The surface this nanobody covers on its target, an HPr family phosphocarrier protein from Succinivibrionaceae, is formed by two helical stretches and their adjoining loops. One offers small and aliphatic side chains among basic ones. The other begins after a glycine-rich turn and presents an isoleucine and a phenylalanine.

Target sequence: MLKFNYIITNKEGVHARPAGIIIKKASEFNSLVELFAKGQTVSLKGGIFALMGLGLRAGDELDLTFKGDDEQAAYDAVTALIKELL

Starting nanobody: QVQLVESGGGLVQAGGSLTLSCVASGRLSSDYEMGWFRQAPGKEREFVAAINSLRGIKNYADSVKGRFTISRDDAKNTVYLQMNSLKPEETAVYYCAAADIPGPGGRLSFIEYWGQGTQVTVSS

Folding the sequences together gives this model.
Amino acid sequence: MLKFNYIITNKEGVHARPAGIIIKKASEFNSLVELFAKGQTVSLKGGIFALMGLGLRAGDELDLTFKGDDEQAAYDAVTALIKELL
Amino acid sequence: QVQLVESGGGLVQAGGSLTLSCVASGRLSSDYEMGWFRQAPGKEREFVAAINSLRGIKNYADSVKGRFTISRDDAKNTVYLQMNSLKPEETAVYYCAAADIPGPGGRLSFIEYWGQGTQVTVSS
């Protein structure tokens, strides 16, 4: 299981475009990809509006977990997108 | 280019049920998400439920799990929200939303569409 912690810097937060990009990428992998923020856990494998609904903004902290056979590949791809978009 | 039209709102007593409908007119891609947000007076719009077209994945806000059910009719581009055991605090304007995910060649231009909203009033 791999973990990633990040502080959002994008002033627009997590709106439909970054949410959709991240979730679509995570869905390419077999591993379970979960985001924890604001006391809630959201699966990144198919919930654009659920992710948007967390109301994440610049300065908010999120944690990701990656668990599965391809977890390193999922980690590398998803965290790169988070750093680029969020 | 896509219009969302909500229906089914109204007045209901606490403990009652309502079914909201949202019809998408225009062309959504084969990979889209539709769902519901709500906004009570003086509060920010909050997520309620959503369903993904290709994967069929449903997500619910914690506050409505077990009481609300989202479903879709693929042939009609229609999404339904069955709301059971309604509480007075669920009085709000309910908005349908869609996130259209253009075909695989597009660099991920996720287009958001919002309906005009439908009022749900739950009397105590």

Numbering is sequential along each chain, with no antibody scheme. All structures and outcomes here are computed rather than measured, and real binding may differ.

At the start, binder F37, F47, A50, A97 and A99 surround target F49, while binder E33 hydrogen-bonds to the backbone of target I48 and F49. On the other helix, binder F110 lies across target A16, G20 and I21, and binder D31 forms a salt bridge with target K24. This design begins as the current lead, and every swap is made in the binder that leads at the time.

The E33->W variant's predicted engagement with the target fades sharply. The CDR1 glutamate fits against target G47, I48 and F49 and bonds to the backbone there, whereas with tryptophan the binder cannot be placed reliably. A bulky ring probably neither fits this spot nor replaces those hydrogen bonds.

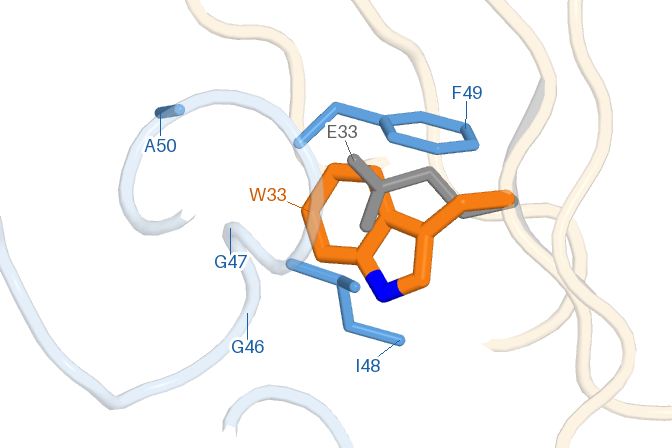
Binder E33->W laid onto the earlier pose, with the old side chain gray, the new one orange and target residues G46 to A50 blue. Here and below, any dashes link polar atoms that lie close in one sampled model; a bond that most other predictions lack is treated as absent in the text.

The F110->Y mutant is classed as affinity-neutral in the prediction. The CDR3 ring keeps target A16 but trades G20 and I21 for R17 and I48. An added hydroxyl seems to be accommodated without benefit, so the current lead keeps phenylalanine.

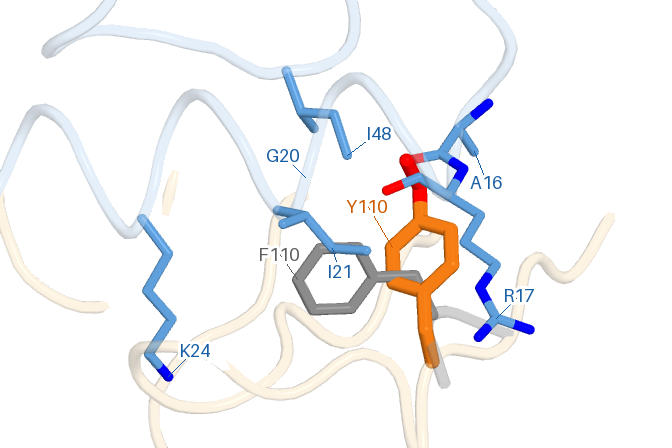
Binder F110->Y among target A16, R17, G20, I21, K24 and I48.

If we introduce A99->V/S109->H, we see tighter predicted binding, and this design becomes the current lead. Binder A99 reaches only target F49, while valine also meets I48. Position 109 makes no lasting contact with either side chain. Elsewhere, binder F110 gains target K24, and binder E112 hydrogen-bonds to the backbone of target A16. Fuller hydrophobic packing is a plausible reason, though neither swap is tested alone.

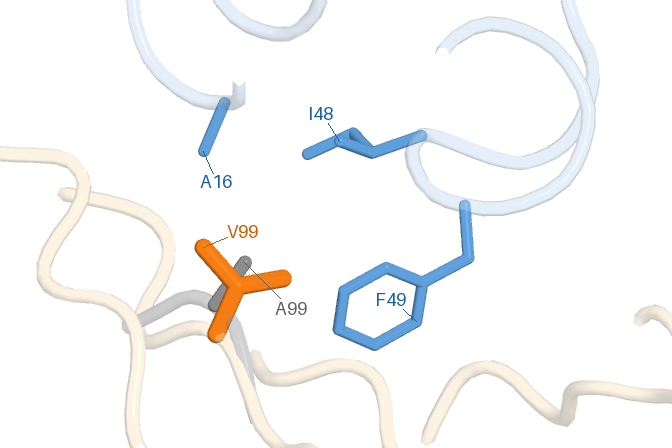
Binder A99->V beside target A16, I48 and F49.

A98->R has no appreciable effect on modelled binding and is not kept. Alanine and arginine both merely graze target F49, suggesting that this CDR3 side chain points away from the interface. Binder F110 loses target K24 at no evident cost.

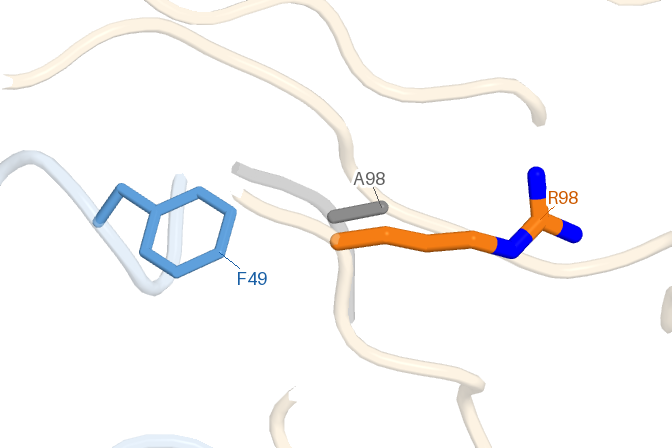
Binder A98->R near target F49.

In the E33->R/A98->E variant, predicted recognition of the target is far poorer than in the current lead. No dependable bound arrangement emerges. Arginine cannot accept backbone hydrogen bonds as binder E33 can, and glutamate at 98 puts an acid where alanine only skims target F49. Either swap could contribute.

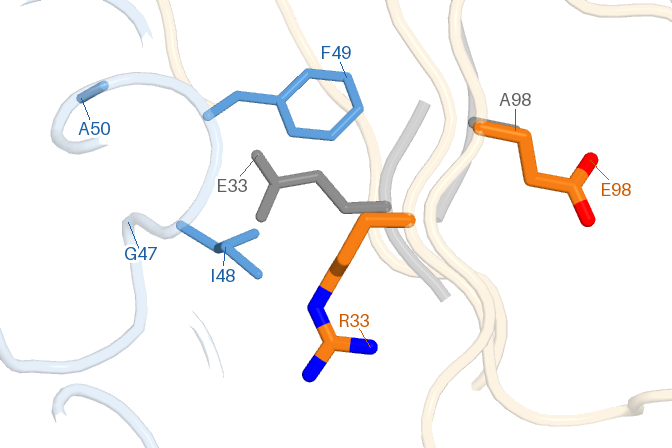
Binder E33->R/A98->E with target G47, I48, F49 and A50.

P104->I yields what is expected to be a better binder, and it becomes the current lead. Neither residue holds a contact with the target, but their surroundings rearrange. Binder D31 regains its salt bridge to target K24, binder V99 adds target A16, and binder I101 moves from target I48 to K24. Binder P102 loses its backbone hydrogen bond to that lysine, and binder F110 also leaves it. Removing proline may let CDR3 settle differently.

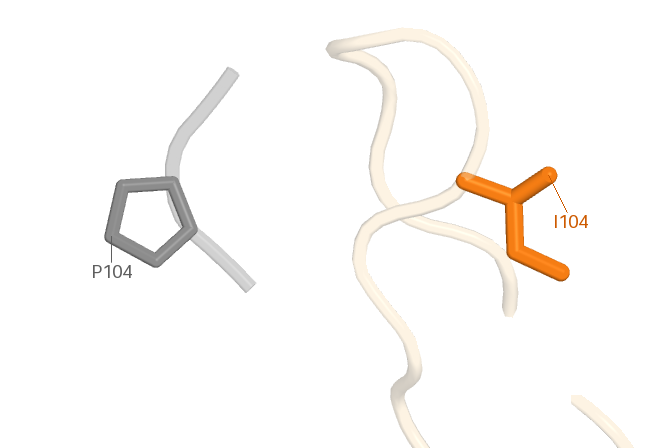
Binder P104->I, with the old binder laid onto the new pose and no target residue close enough to draw.

The F110->L/E112->D variant's engagement with the target is predicted to fall steeply. Binder F110 spans target A16, R17, G20 and I21, of which leucine retains only G20. The shorter acid at 112 loses both the packing and the backbone hydrogen bond at target A16, which binder V99 also releases. New contacts from binder I101 and L108 apparently cannot make up for uncovering this helix.

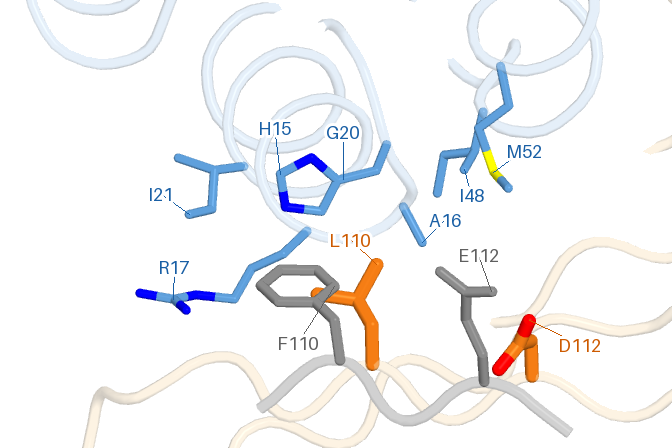
Binder F110->L/E112->D facing target residues that include A16, R17, G20 and I21.

The prediction classes the E33->I mutant as affinity-reducing. Isoleucine still rests against target I48 and F49, but its side chain cannot hydrogen-bond to their backbone. Nearby, binder N59 shifts its hydrogen bond from target G47 to G46. The first turn of a helix exposes backbone NH groups, which likely explains why a carboxylate suits this site better than a hydrocarbon.

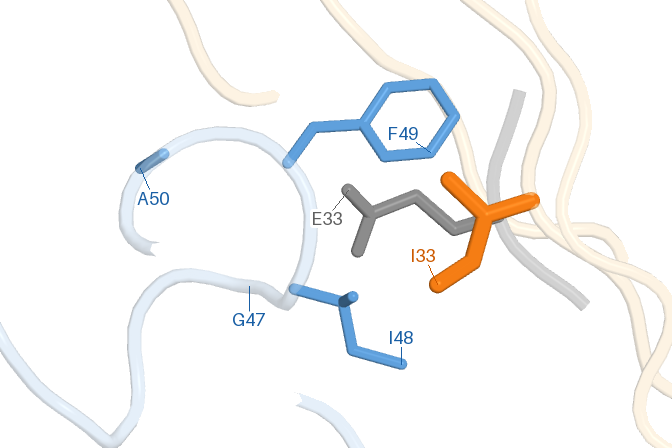
Binder E33->I against target G47, I48, F49 and A50.

With D31->S/R55->Q, we can expect looser binding. Serine gives up the salt bridge to target K24, and binder I101 loses that lysine too. In CDR2, binder R55 only brushes target K45, and glutamine has no stable partner. The lost charge pair is a reasonable suspect, but the swaps are not separated.

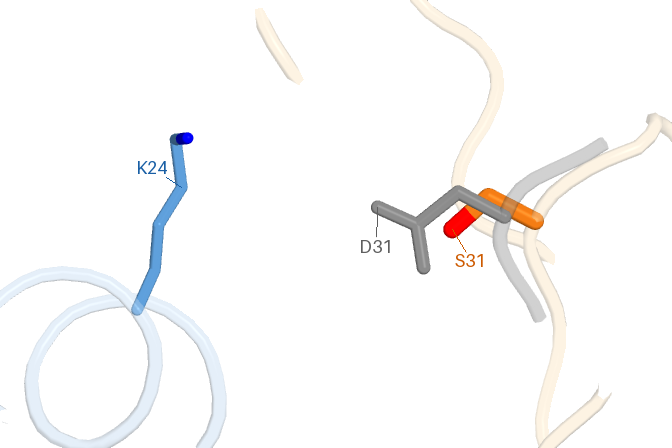
Binder D31->S opposite target K24.

A97->L/F110->V is strongly unfavorable for modelled binding. Leucine touches target F49 as alanine does, while valine keeps target R17 and G20 but drops A16 and I21. The hydrogen bonds from binder N59 and E112 to the target backbone also disappear. The pair may overfill one patch while underfilling the other.

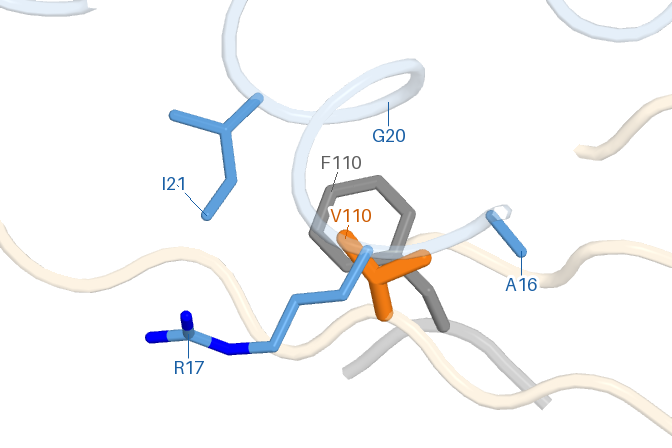
Binder F110->V over target A16, R17, G20 and I21.

In the R55->E/E112->D variant, computed recognition about equals that of the current lead, which stays. Position 55 loses its faint contact with target K45, and aspartate again falls short of target A16. Both losses seem affordable here, hinting that the earlier paired designs involving these positions suffer more from their other swaps.

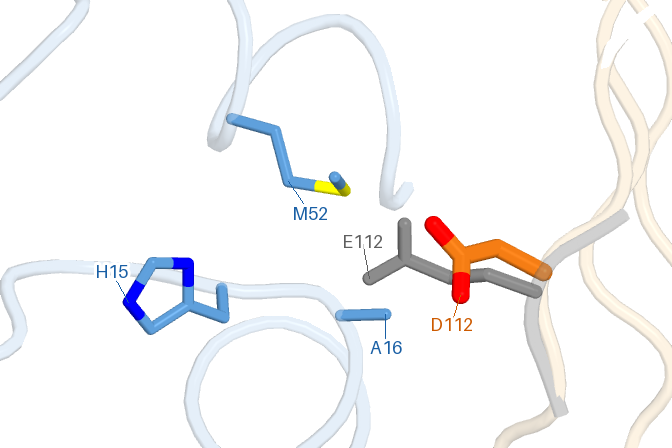
Binder E112->D near target H15, A16 and M52.

F110->V alone is predicted to give a poorer binder than the current lead. Valine holds target A16 and R17 but not G20 or I21, although binder L108 picks up the latter. A broad ring probably covers the flat spot at the glycine better than a short branch can. The drop is smaller than with A97->L included, so that leucine appears to add its own cost.

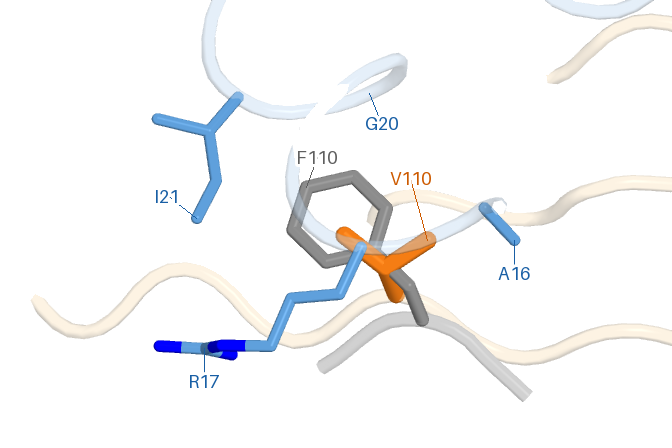
Binder F110->V as a single swap, beside target A16, R17, G20 and I21.

The V99->G variant's modelled engagement weakens greatly. Valine links target A16, I48 and F49, while glycine scarcely reaches F49. The binder shifts, bringing its N52 and I57 against the target loop at K45 and G46, and breaking the salt bridge between binder E44 and target R57. Valine appears to seat the binder by filling the space between the two helices.

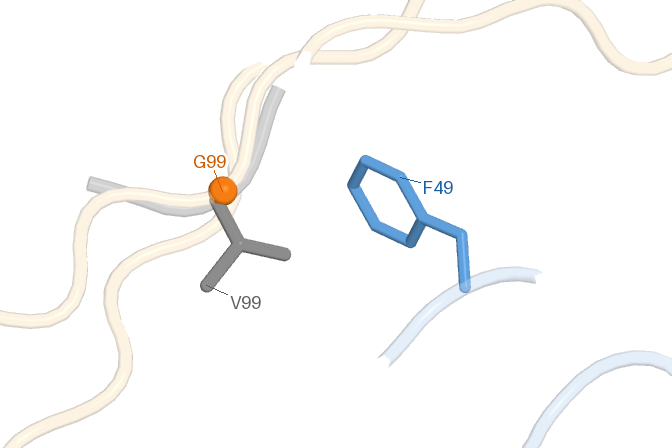
Binder V99->G near target F49, with the old binder laid onto the new pose.

The E33->H/I101->T mutant is computed to be strongly affinity-reducing. Histidine retains only target I48, without the backbone hydrogen bonds, and threonine loses the contact that isoleucine makes with target K24. Binder N59 also lets go of target G47 and A50. Both sides of the site are disturbed, so neither swap can take the blame alone.

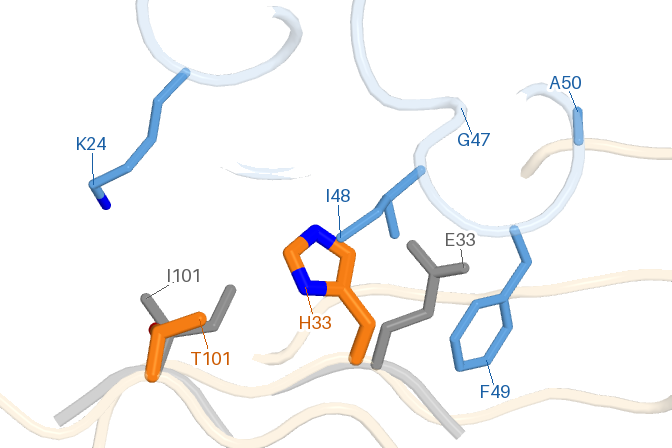
Binder E33->H/I101->T with target K24 and G47 to A50.

If we introduce D31->S/L108->V, predicted binding becomes much looser. Target K24 again loses its salt bridge and its contact with binder I101, though valine at 108 touches it just as leucine does. The contacts do not explain why this design fares worse than D31->S/R55->Q.

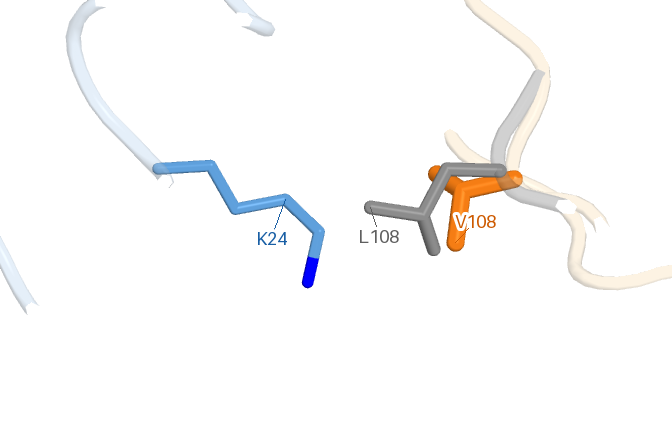
Binder L108->V next to target K24.

M34->H/A98->W is highly unfavorable in the prediction. Both positions lie at the margin of target F49 before and after, and the visible loss is the salt bridge from binder E44 to target R57. Position 34 usually faces a nanobody's core, so these swaps may disturb the fold that supports the binding loops.

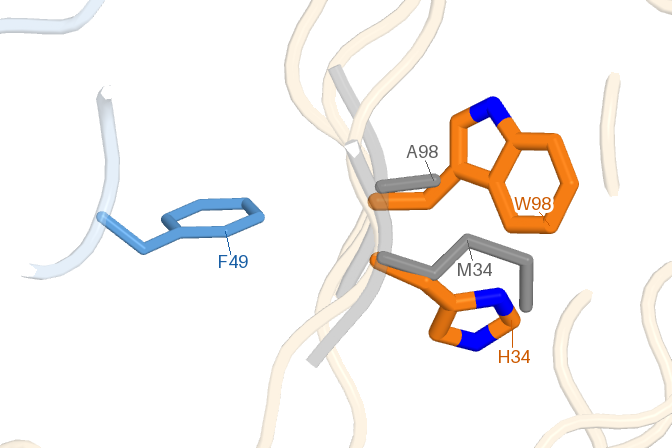
Binder M34->H/A98->W around target F49.

In the R107->Y variant, recognition of the target is expected to match that of the current lead. Binder R107 pairs with target E84 in the starting design, but in the current lead it has no persistent partner, and tyrosine finds none. Arginine is retained.

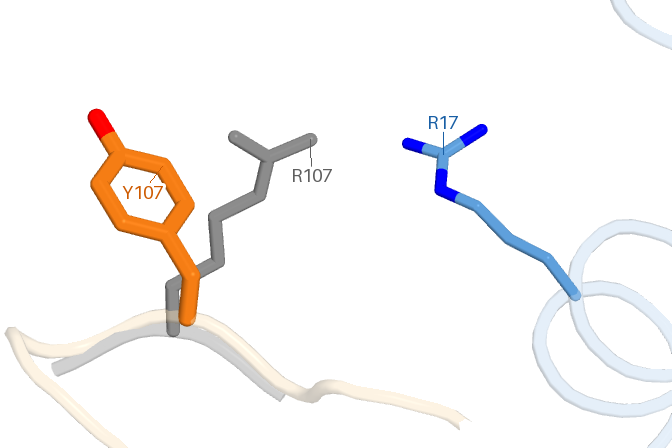
Binder R107->Y in the vicinity of target R17.

N59->F/V99->W is predicted to make a far poorer binder than the current lead. Binder N59 bonds to the backbone of target G47 and touches target A50, while binder V99 nestles among target A16, I48 and F49. With both replaced, no trustworthy placement is found. The two large rings may exceed the available room.

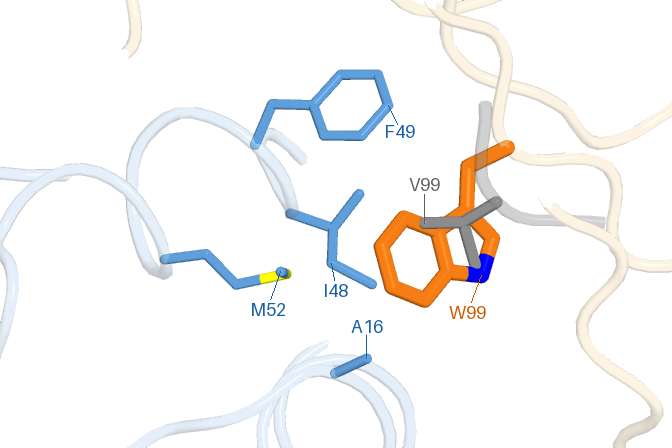
Binder V99->W among target A16, I48, F49 and M52.

The I57->L/N59->T variant's predicted engagement intensifies, making it the current lead. Isoleucine only grazes target K45, whereas leucine settles against target G46. Threonine gives up the hydrogen bond to target G47 and sits only loosely near G47 and A50. CDR2 may fit the glycine-rich turn better overall, but the contacts explain this only partly and neither swap is isolated.

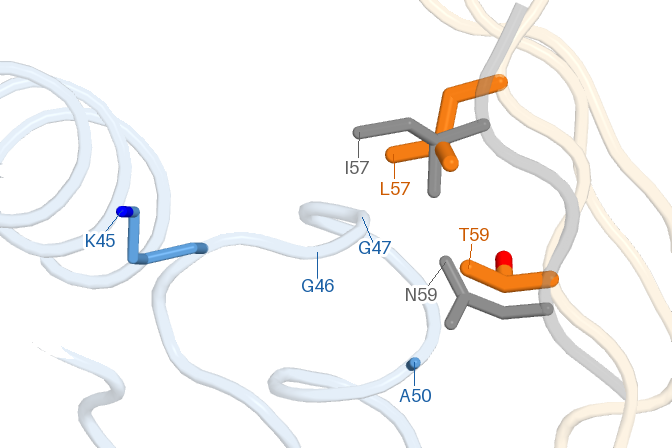
Binder I57->L/N59->T along target K45, G46, G47 and A50.

The best design overall carries I57->L/N59->T/A99->V/P104->I/S109->H. It is predicted to bind far better than the start, with a confidently modelled interface.

Final sequence: QVQLVESGGGLVQAGGSLTLSCVASGRLSSDYEMGWFRQAPGKEREFVAAINSLRGLKTYADSVKGRFTISRDDAKNTVYLQMNSLKPEETAVYYCAAVDIPGIGGRLHFIEYWGQGTQVTVSS

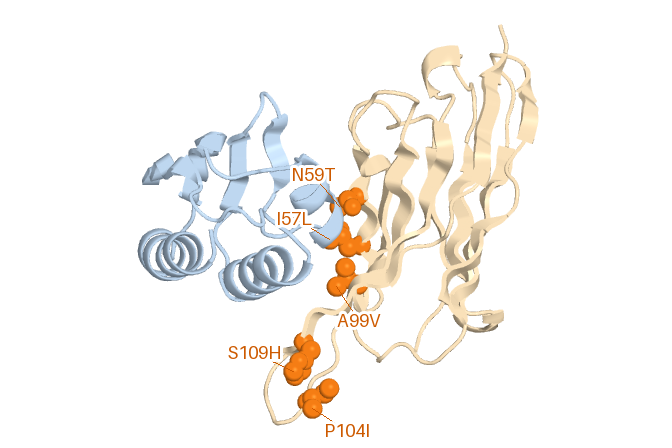
The whole final complex, with the target pale blue, the binder pale orange and side chains that differ from the start as orange spheres.

The predictions favor a binder that encloses target F49 in a hydrophobic pocket, here built from binder F37, F47, A50, A97 and V99, and satisfies the neighboring backbone with a glutamate at binder position 33. Every design that replaces this glutamate does worse. Binder position 99 suits a medium hydrophobic side chain such as valine, reaching target A16, I48 and F49 together. Binder position 110 suits an aromatic ring over the helix around target G20, with phenylalanine and tyrosine about equal.

Around that center, the predictions favor keeping binder D31, I101 and L108 against target K24, although this evidence comes from paired swaps. Leucine and threonine at binder 57 and 59 are favored as a pair, and isoleucine at 104 helps without steadily touching the target. Binder positions 55, 107 and 112 appear more forgiving. The changes to avoid are removing the acid at 33, stripping the side chain from 99 and shrinking the ring at 110. Paired swaps also argue for caution about extra bulk at 97 or 99 and about replacing binder M34.